# A nanobody against Candida albicans ribosomal protein eL27

The target is eL27, a protein of the large ribosomal subunit of Candida albicans.

Target sequence: MAKFIKSGKVAIVVRGRYAGKKVVIVKPHDEGTKSHPFPHAIVAGIERAPLKVTKKMDAKKVTKRTKVKPFVKLVNYNHLMPTRYSLDVESFKSAVTSEALEEPSQREEAKKVVKKAFEEKHQAGKNKWFFQKLHF

Starting nanobody: QVQLVESGGGLVQAGGSLRLSCAASGFDSDTADVGWYRQAPGKQRELVAAILGDGEITYADFVEGRFTISRGNAKNTVYLQMNSLSVEDTAVYYCATVILDESDEMYMYWGQGTQVTVSS

Structure prediction before any mutation:
């Protein structure tokens, strides 16, 4: 398997519950792992996109409407469409691990860290395309 | 307007070869991220190969060195050379691309597909 999957790369999920969702690769496993012996990645994505905001809205309303519902998941490489686009994952990379996904409280903590990072990027106006639904 | 058109499918005997083409309009294919996918009857669509705008290429594990993705000398064309075909390769083959427009909106485009049938 060639290395199109690097930490920070953005891909589209093409199958399953999250089909059509944009994800960022957090931790690639090109050779698989013992528990998942196939090429896969730990990804973070947006399950429910934030609402739109306008420049006239006050800060309280903006904060409420820019809430993000994230997901973290293990995805087989064959179920991803790779892209050239990237997203900075440094603020949440250490929290999103294979171990965290298997332990419920760690999984929820990982999701909280991802949610905060995504909301900060979105409110700063960074990577706007990531926080919108993919168009077909 | 972005359009993708696949061609080159058909009926081939096991062990044979086919060359699929993805002809694209509305973008520069030399820099586009392009993927080939397939969908067999009763199965979900799966990645076969991808070539990214930065030159990175990947293949699904089941390809096992039998297929080669490449960009053509003709503008806006991506090829999938398929060798040593087997019955398990029977599927509709699709090309796909992801475009980010100037309004910072992301689009995914699919072609209509080309049928590949491998007989034993």
């Amino acid at each position: 398997m060639a290395k199109f999957i690097k930490s920070g790369k953005v891909a589209i999920v093409v199958r399953g519950r999250y089909a059509g969702k944009k994800v960022v690769i957090v931790k690639p496993h090109d050779e698989g792992t013992k528990s998942h012996p196939f090429p896969h990645a730990i990804v973070a994505g947006i399950e429910r996109a934030p609402l739109k905001v306008t420049k006239k809205m006050d800060a309280k309303k903006v904060t409420k409407r820019t809430k993000v519902k994230p997901f973290v998941k293990l995805v087989n490489y064959n179920h991803l469409m790779p892209t050239r686009y990237s997203l900075d994952v440094e603020s949440f990379k250490s929290a999103v691990t294979s171990e965290a996904l298997e332990e419920p409280s760690q999984r929820e903590e990982a999701k909280k860290v991802v949610k905060k990072a995504f909301e900060e990027k979105h409110q700063a106006g960074k990577n706007k395309w990531f926080f919108q639904k993919l168009h077909f | 307007q972005v359009q993708l058109v696949e061609s080159g499918g058909g009926l081939v005997q096991a062990g044979g070869s086919l060359r699929l083409s993805c002809a694209a309009s509305g973008f520069d294919s030399d820099t586009a991220d392009v993927g080939w996918y397939r969908q067999a009857p009763g199965k979900q669509r799966e990645l076969v190969a991808a070539i990214l705008g930065d030159g990175e290429i990947t293949y699904a594990d089941f390809v096992e060195g039998r297929f080669t993705i490449s960009r053509g000398n003709a503008k806006n064309t991506v090829y999938l050379q398929m060798n040593s075909l087997s019955v398990e390769d029977t599927a509709v083959y699709y090309c796909a691309t992801v475009i980010l427009d100037e309004s910072d909106e992301m689009y995914m485009y699919w072609g209509q597909g080309t049928q590949v049938t491998v007989s034993s």

Numbering is sequential along each chain and follows no antibody scheme. The site spans strands, loops and a helical stretch. The target's Arg84 faces CDR1, its Phe4 and Lys6 face CDR2, and its Met81, Tyr85, Trp129, Leu134 and His135 face CDR3. The nanobody framework meets the target's Arg15 and Asn78.

Every structure, gain, loss and neutral result here is a computational estimate, not a measurement. Each design is built on and compared with the incumbent, the best design so far.

## T31D + T58S

Predicted binding is essentially unchanged by T31D + T58S. The binder's Asp31 keeps the backbone hydrogen bond to target Arg84, which needs no particular side chain. Binder Ser58, a methyl group smaller than threonine, loses its packing against target Phe4, while neighbouring residues pick up target Lys3. These shifts may cancel, and the starting design remains the incumbent.

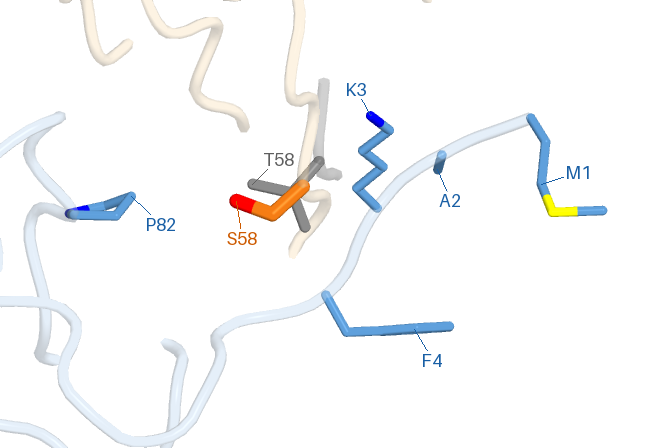
T58S near target Lys3, Phe4 and Pro82, with the old side chain gray, the new one orange and target residues blue. Dashes in these pictures mark polar contacts in a single prediction; a bond that most other predictions lack is treated as absent in the text.

## E56W + Y107Q

E56W + Y107Q underperforms in silico and is dropped. Binder Trp56 lies against the target's Lys3, Phe4 and Lys6 but cannot form glutamate's salt bridge to that last residue. Binder Gln107 still rests on target His135. Removing an acid beside lysines is a plausible cost, although this pair alone cannot separate the replacements.

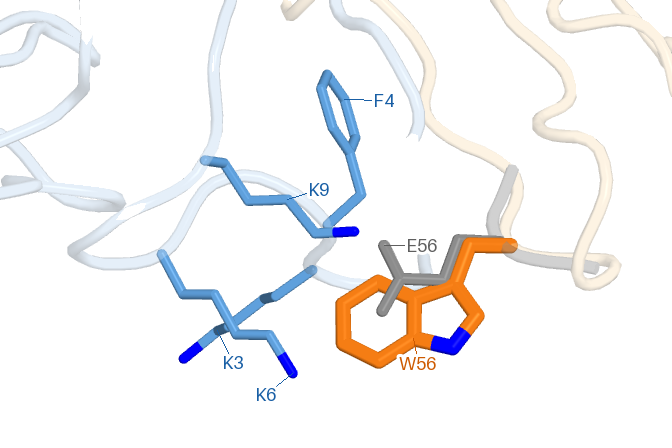
E56W with target Lys3, Phe4, Lys6 and Lys9.

## E105L + Y107Q

E105L + Y107Q is about level with the incumbent, which stays. Binder Leu105 gives up glutamate's hydrogen bond to target His135 and leans on target Gln132. The histidine keeps its contact with binder Gln107 but loses its backbone bond to binder Met106. Since Y107Q appears tolerable here, E56W is the likelier cause of the previous decline.

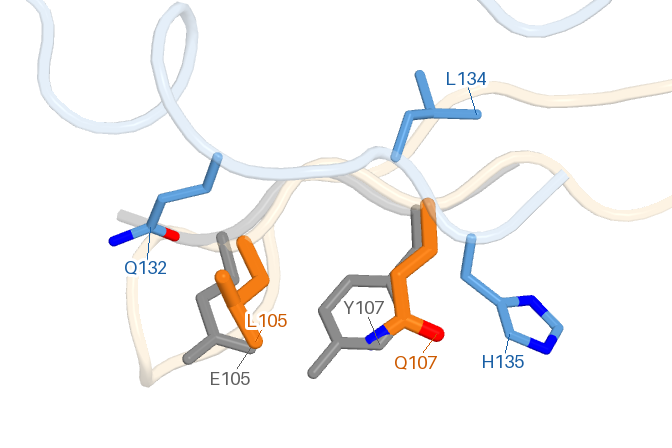
E105L + Y107Q beside target Gln132, Leu134 and His135.

## L52N + E56M

L52N + E56M is predicted to destabilize the complex severely and is discarded. Binder Leu52 spans the target's Phe4, Pro82 and Thr83, whereas asparagine reaches only the phenylalanine. Binder Met56 touches target Lys6 without pairing with its charge. Lost nonpolar packing and the lost salt bridge could both contribute.

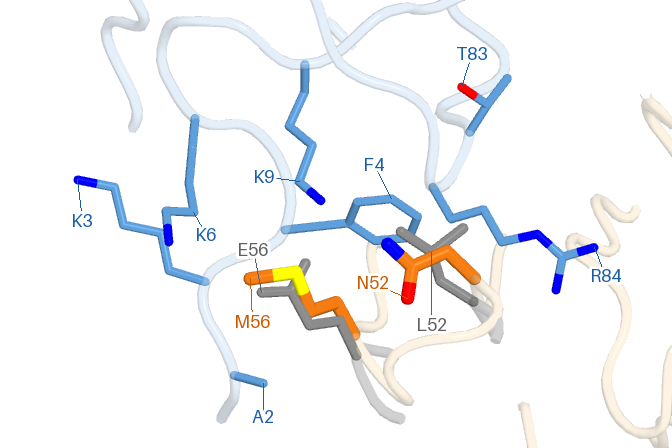
L52N + E56M among target Phe4, Lys6, Thr83 and Arg84.

## L52H + Y107N

With L52H + Y107N, predicted binding is sharply reduced, so the incumbent stands. Binder His52 retains leucine's partners, though its polar ring may suit them less well. Binder Asn107 only grazes target Leu134 and His135, where tyrosine lay against the histidine. Either replacement could be responsible.

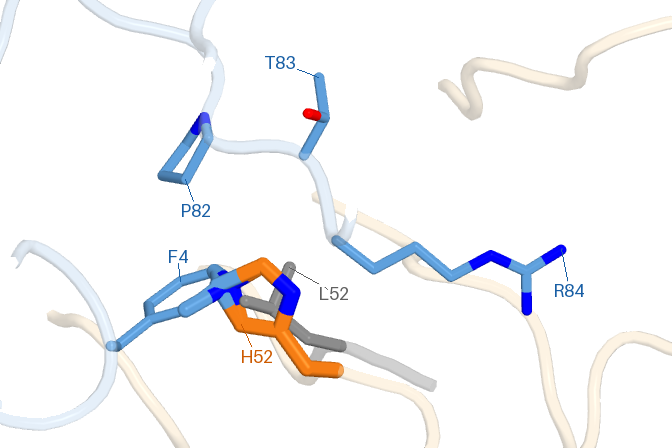
L52H with target Phe4, Pro82, Thr83 and Arg84.

## T31D + E105K

T31D + E105K is expected to help slightly and becomes the incumbent. Binder Asp31 adds a salt bridge to its backbone bond with target Arg84. Binder Lys105 stays against target His135 without glutamate's hydrogen bond. The new charge pair is a tempting explanation, but T31D formed no such bridge alongside T58S, so the credit is uncertain.

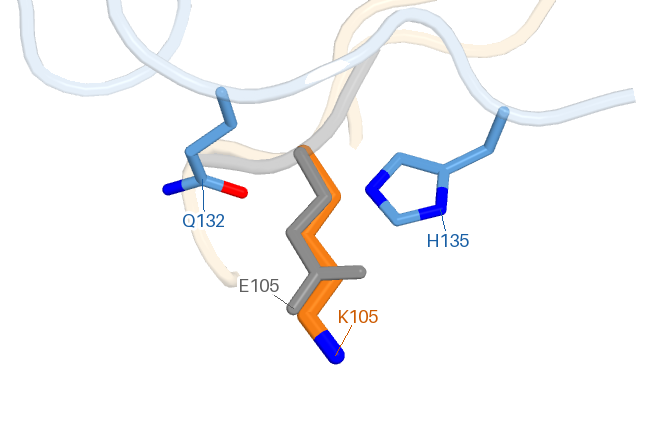
E105K beside target Gln132 and His135.

## S29K + D104Q

S29K + D104Q narrowly outperforms the incumbent in silico, and both replacements carry forward. Binder Lys29 just brushes target Tyr85, where serine had no lasting contact. Binder Gln104 trades aspartate's packing and hydrogen bond with target Trp129 for packing on target Lys128 and a backbone bond to target Gln132. These contacts do not clearly explain the gain.

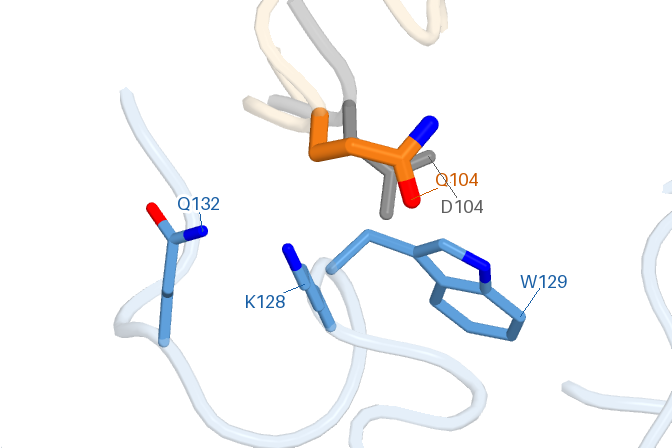
D104Q with target Lys128, Trp129 and Gln132.

## G53D + Y107L

G53D + Y107L is far inferior by the score and is not kept. Binder Asp53 forms a salt bridge to target Arg84, which glycine hardly reached, and binder Leu107 still meets target His135. Elsewhere, binder Val98 leaves target Met81 and framework hydrogen bonds rearrange. The contacts at the replaced positions do not account for so large a fall.

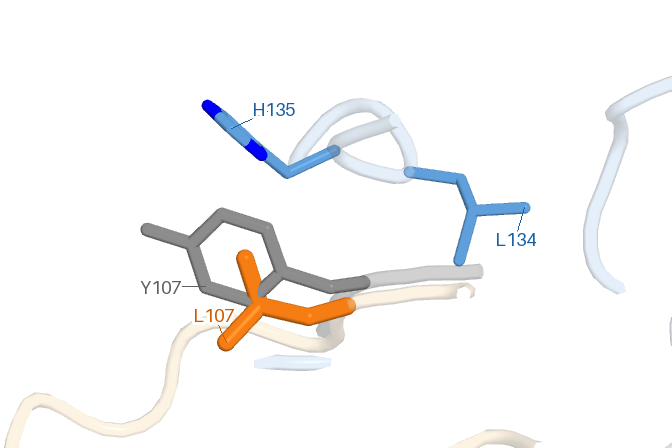
Y107L next to target Leu134 and His135.

## M106R + M108F

M106R + M108F is expected to hurt badly and is set aside. In the incumbent, both methionines make backbone bonds to target His135 and together cover a largely nonpolar target patch that includes Ile12, Met81, Tyr85, Trp129 and Leu134. Neither new residue can be placed reliably. A charge or a rigid ring may fit this patch poorly, but that is only an inference.

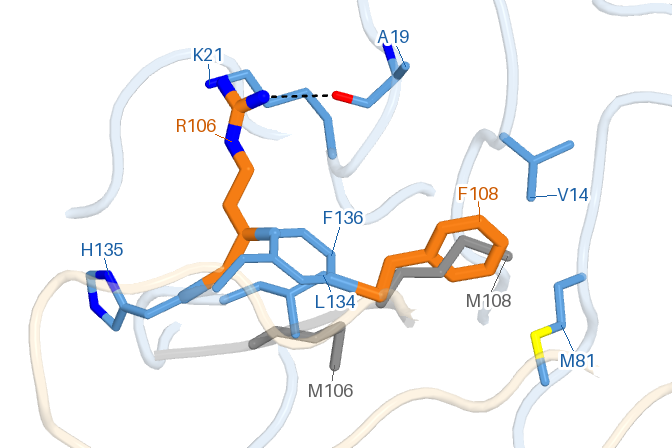
M106R + M108F, with the old binder overlaid on the new pose, near target Met81, Leu134, His135 and Phe136.

## G53D + Y109I

G53D + Y109I underperforms slightly in silico, leaving the incumbent in place. Binder Asp53 again pairs with target Arg84, while binder position 109 has no persistent target contact before or after. The extra bridge has thus accompanied no net gain in either setting. The milder loss here suggests that Y107L drove much of the earlier one.

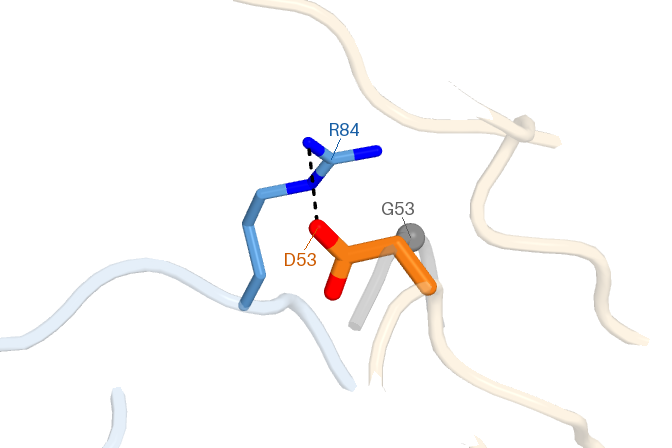
G53D beside target Arg84.

## I57Y + M106L

Predicted binding holds steady with I57Y + M106L, and neither is adopted. Binder Tyr57 rests on target Met1, which isoleucine only skimmed, and makes backbone bonds to target Ala2 and Phe4. Binder Leu106 preserves methionine's contacts except with target Leu134. Another aliphatic side chain therefore seems acceptable at 106.

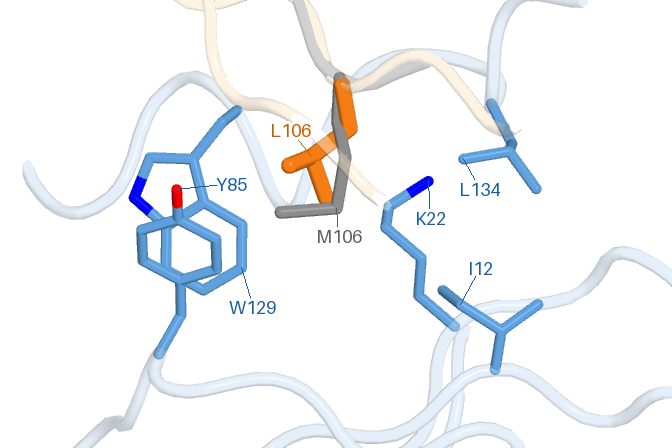
M106L among target Ile12, Lys22, Tyr85, Trp129 and Leu134.

## Q104D + M108L

Q104D + M108L is predicted to stabilize the complex and becomes the incumbent. The restored binder Asp104 returns to target Trp129, accepting hydrogen bonds from its backbone and that of target Lys128. Binder Leu108 loses target Ile12 but holds the target's Met81, Leu134, His135 and Phe136. Binder Glu46 also gains a salt bridge to target Arg15. Aspartate's fit to the backbone and leucine's lower flexibility may both help, but neither is isolated.

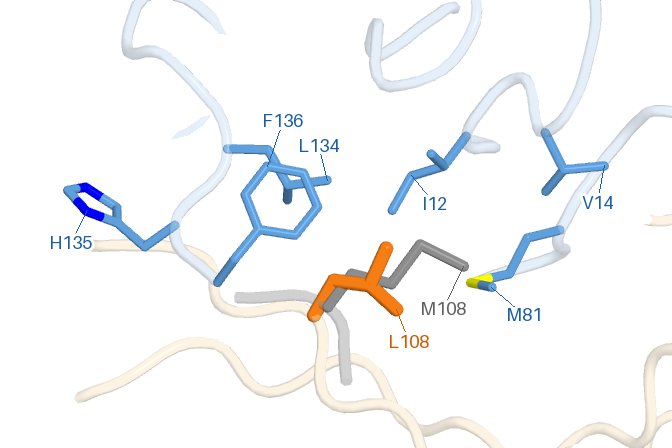
M108L with target Ile12, Met81, Leu134, His135 and Phe136.

## G55D + K105E

G55D + K105E is roughly neutral in silico and does not displace the incumbent. Binder position 55 stays out of regular contact. Binder Glu105 regains its hydrogen bond to target His135 in place of lysine's packing, while binder Asp104 loses its hold on target Trp129. Charge at 105 appears to matter little.

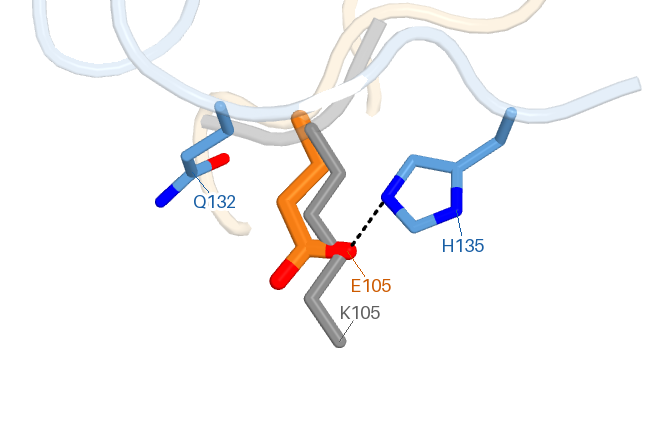
K105E near target Gln132 and His135.

## E56D + K105T

E56D + K105T leaves predicted binding about the same and is not carried forward. In the incumbent, binder Glu56 pairs with target Lys9. Aspartate keeps that bridge, adds one to target Lys6 and touches target Phe4, which binder Thr58 releases. Binder Thr105 meets target His135 as lysine did. Either acid seems to serve at 56.

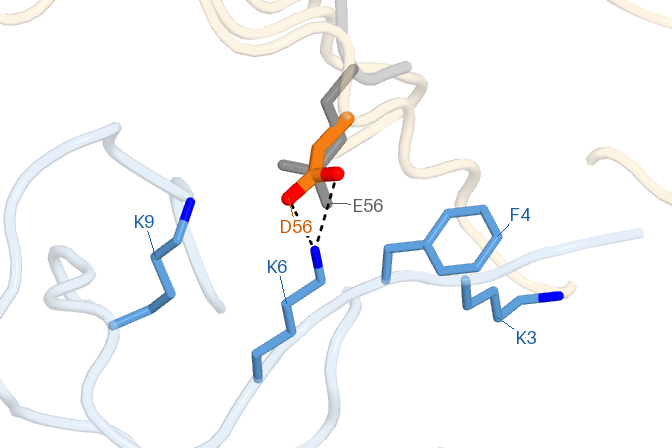
E56D with target Lys3, Phe4, Lys6 and Lys9.

## The resulting design and the target's preferences

The best design is S29K + T31D + E105K + M108L, with position 104 back at its original aspartate. It is far superior to the start by the score, and its interface is predicted with confidence.

Final nanobody: QVQLVESGGGLVQAGGSLRLSCAASGFDKDDADVGWYRQAPGKQRELVAAILGDGEITYADFVEGRFTISRGNAKNTVYLQMNSLSVEDTAVYYCATVILDESDKMYLYWGQGTQVTVSS

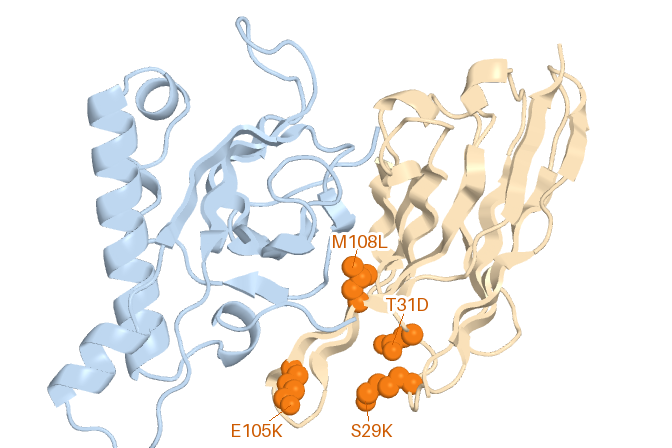
The whole final complex, with the target pale blue, the binder pale orange and side chains that differ from the start as orange spheres.

The predictions favor a CDR3 that pairs its backbone with target His135 and lays aliphatic side chains on the nearby nonpolar surface: binder Val98, Leu100, methionine or leucine at 106, and Leu108. Binder Asp104 suits the backbone of target Lys128 and Trp129. Tyrosine is the safest choice at binder position 107, with glutamine apparently tolerated, while 105 accepts varied chemistry.

Elsewhere they favor binder Leu52 near target Thr83, an acid at 56 facing the target's lysines, and binder Asp31 and Asp33 beside target Arg84. The framework contacts with the target's Arg15, Asn78 and Met81 are untested by replacement.

Although the evidence comes from paired replacements, the predictions argue against polar residues at binder position 52, hydrophobic residues at 56, asparagine or leucine at 107, and Arg106 combined with Phe108. They give no support to adding an acid at 53, even though it forms a salt bridge.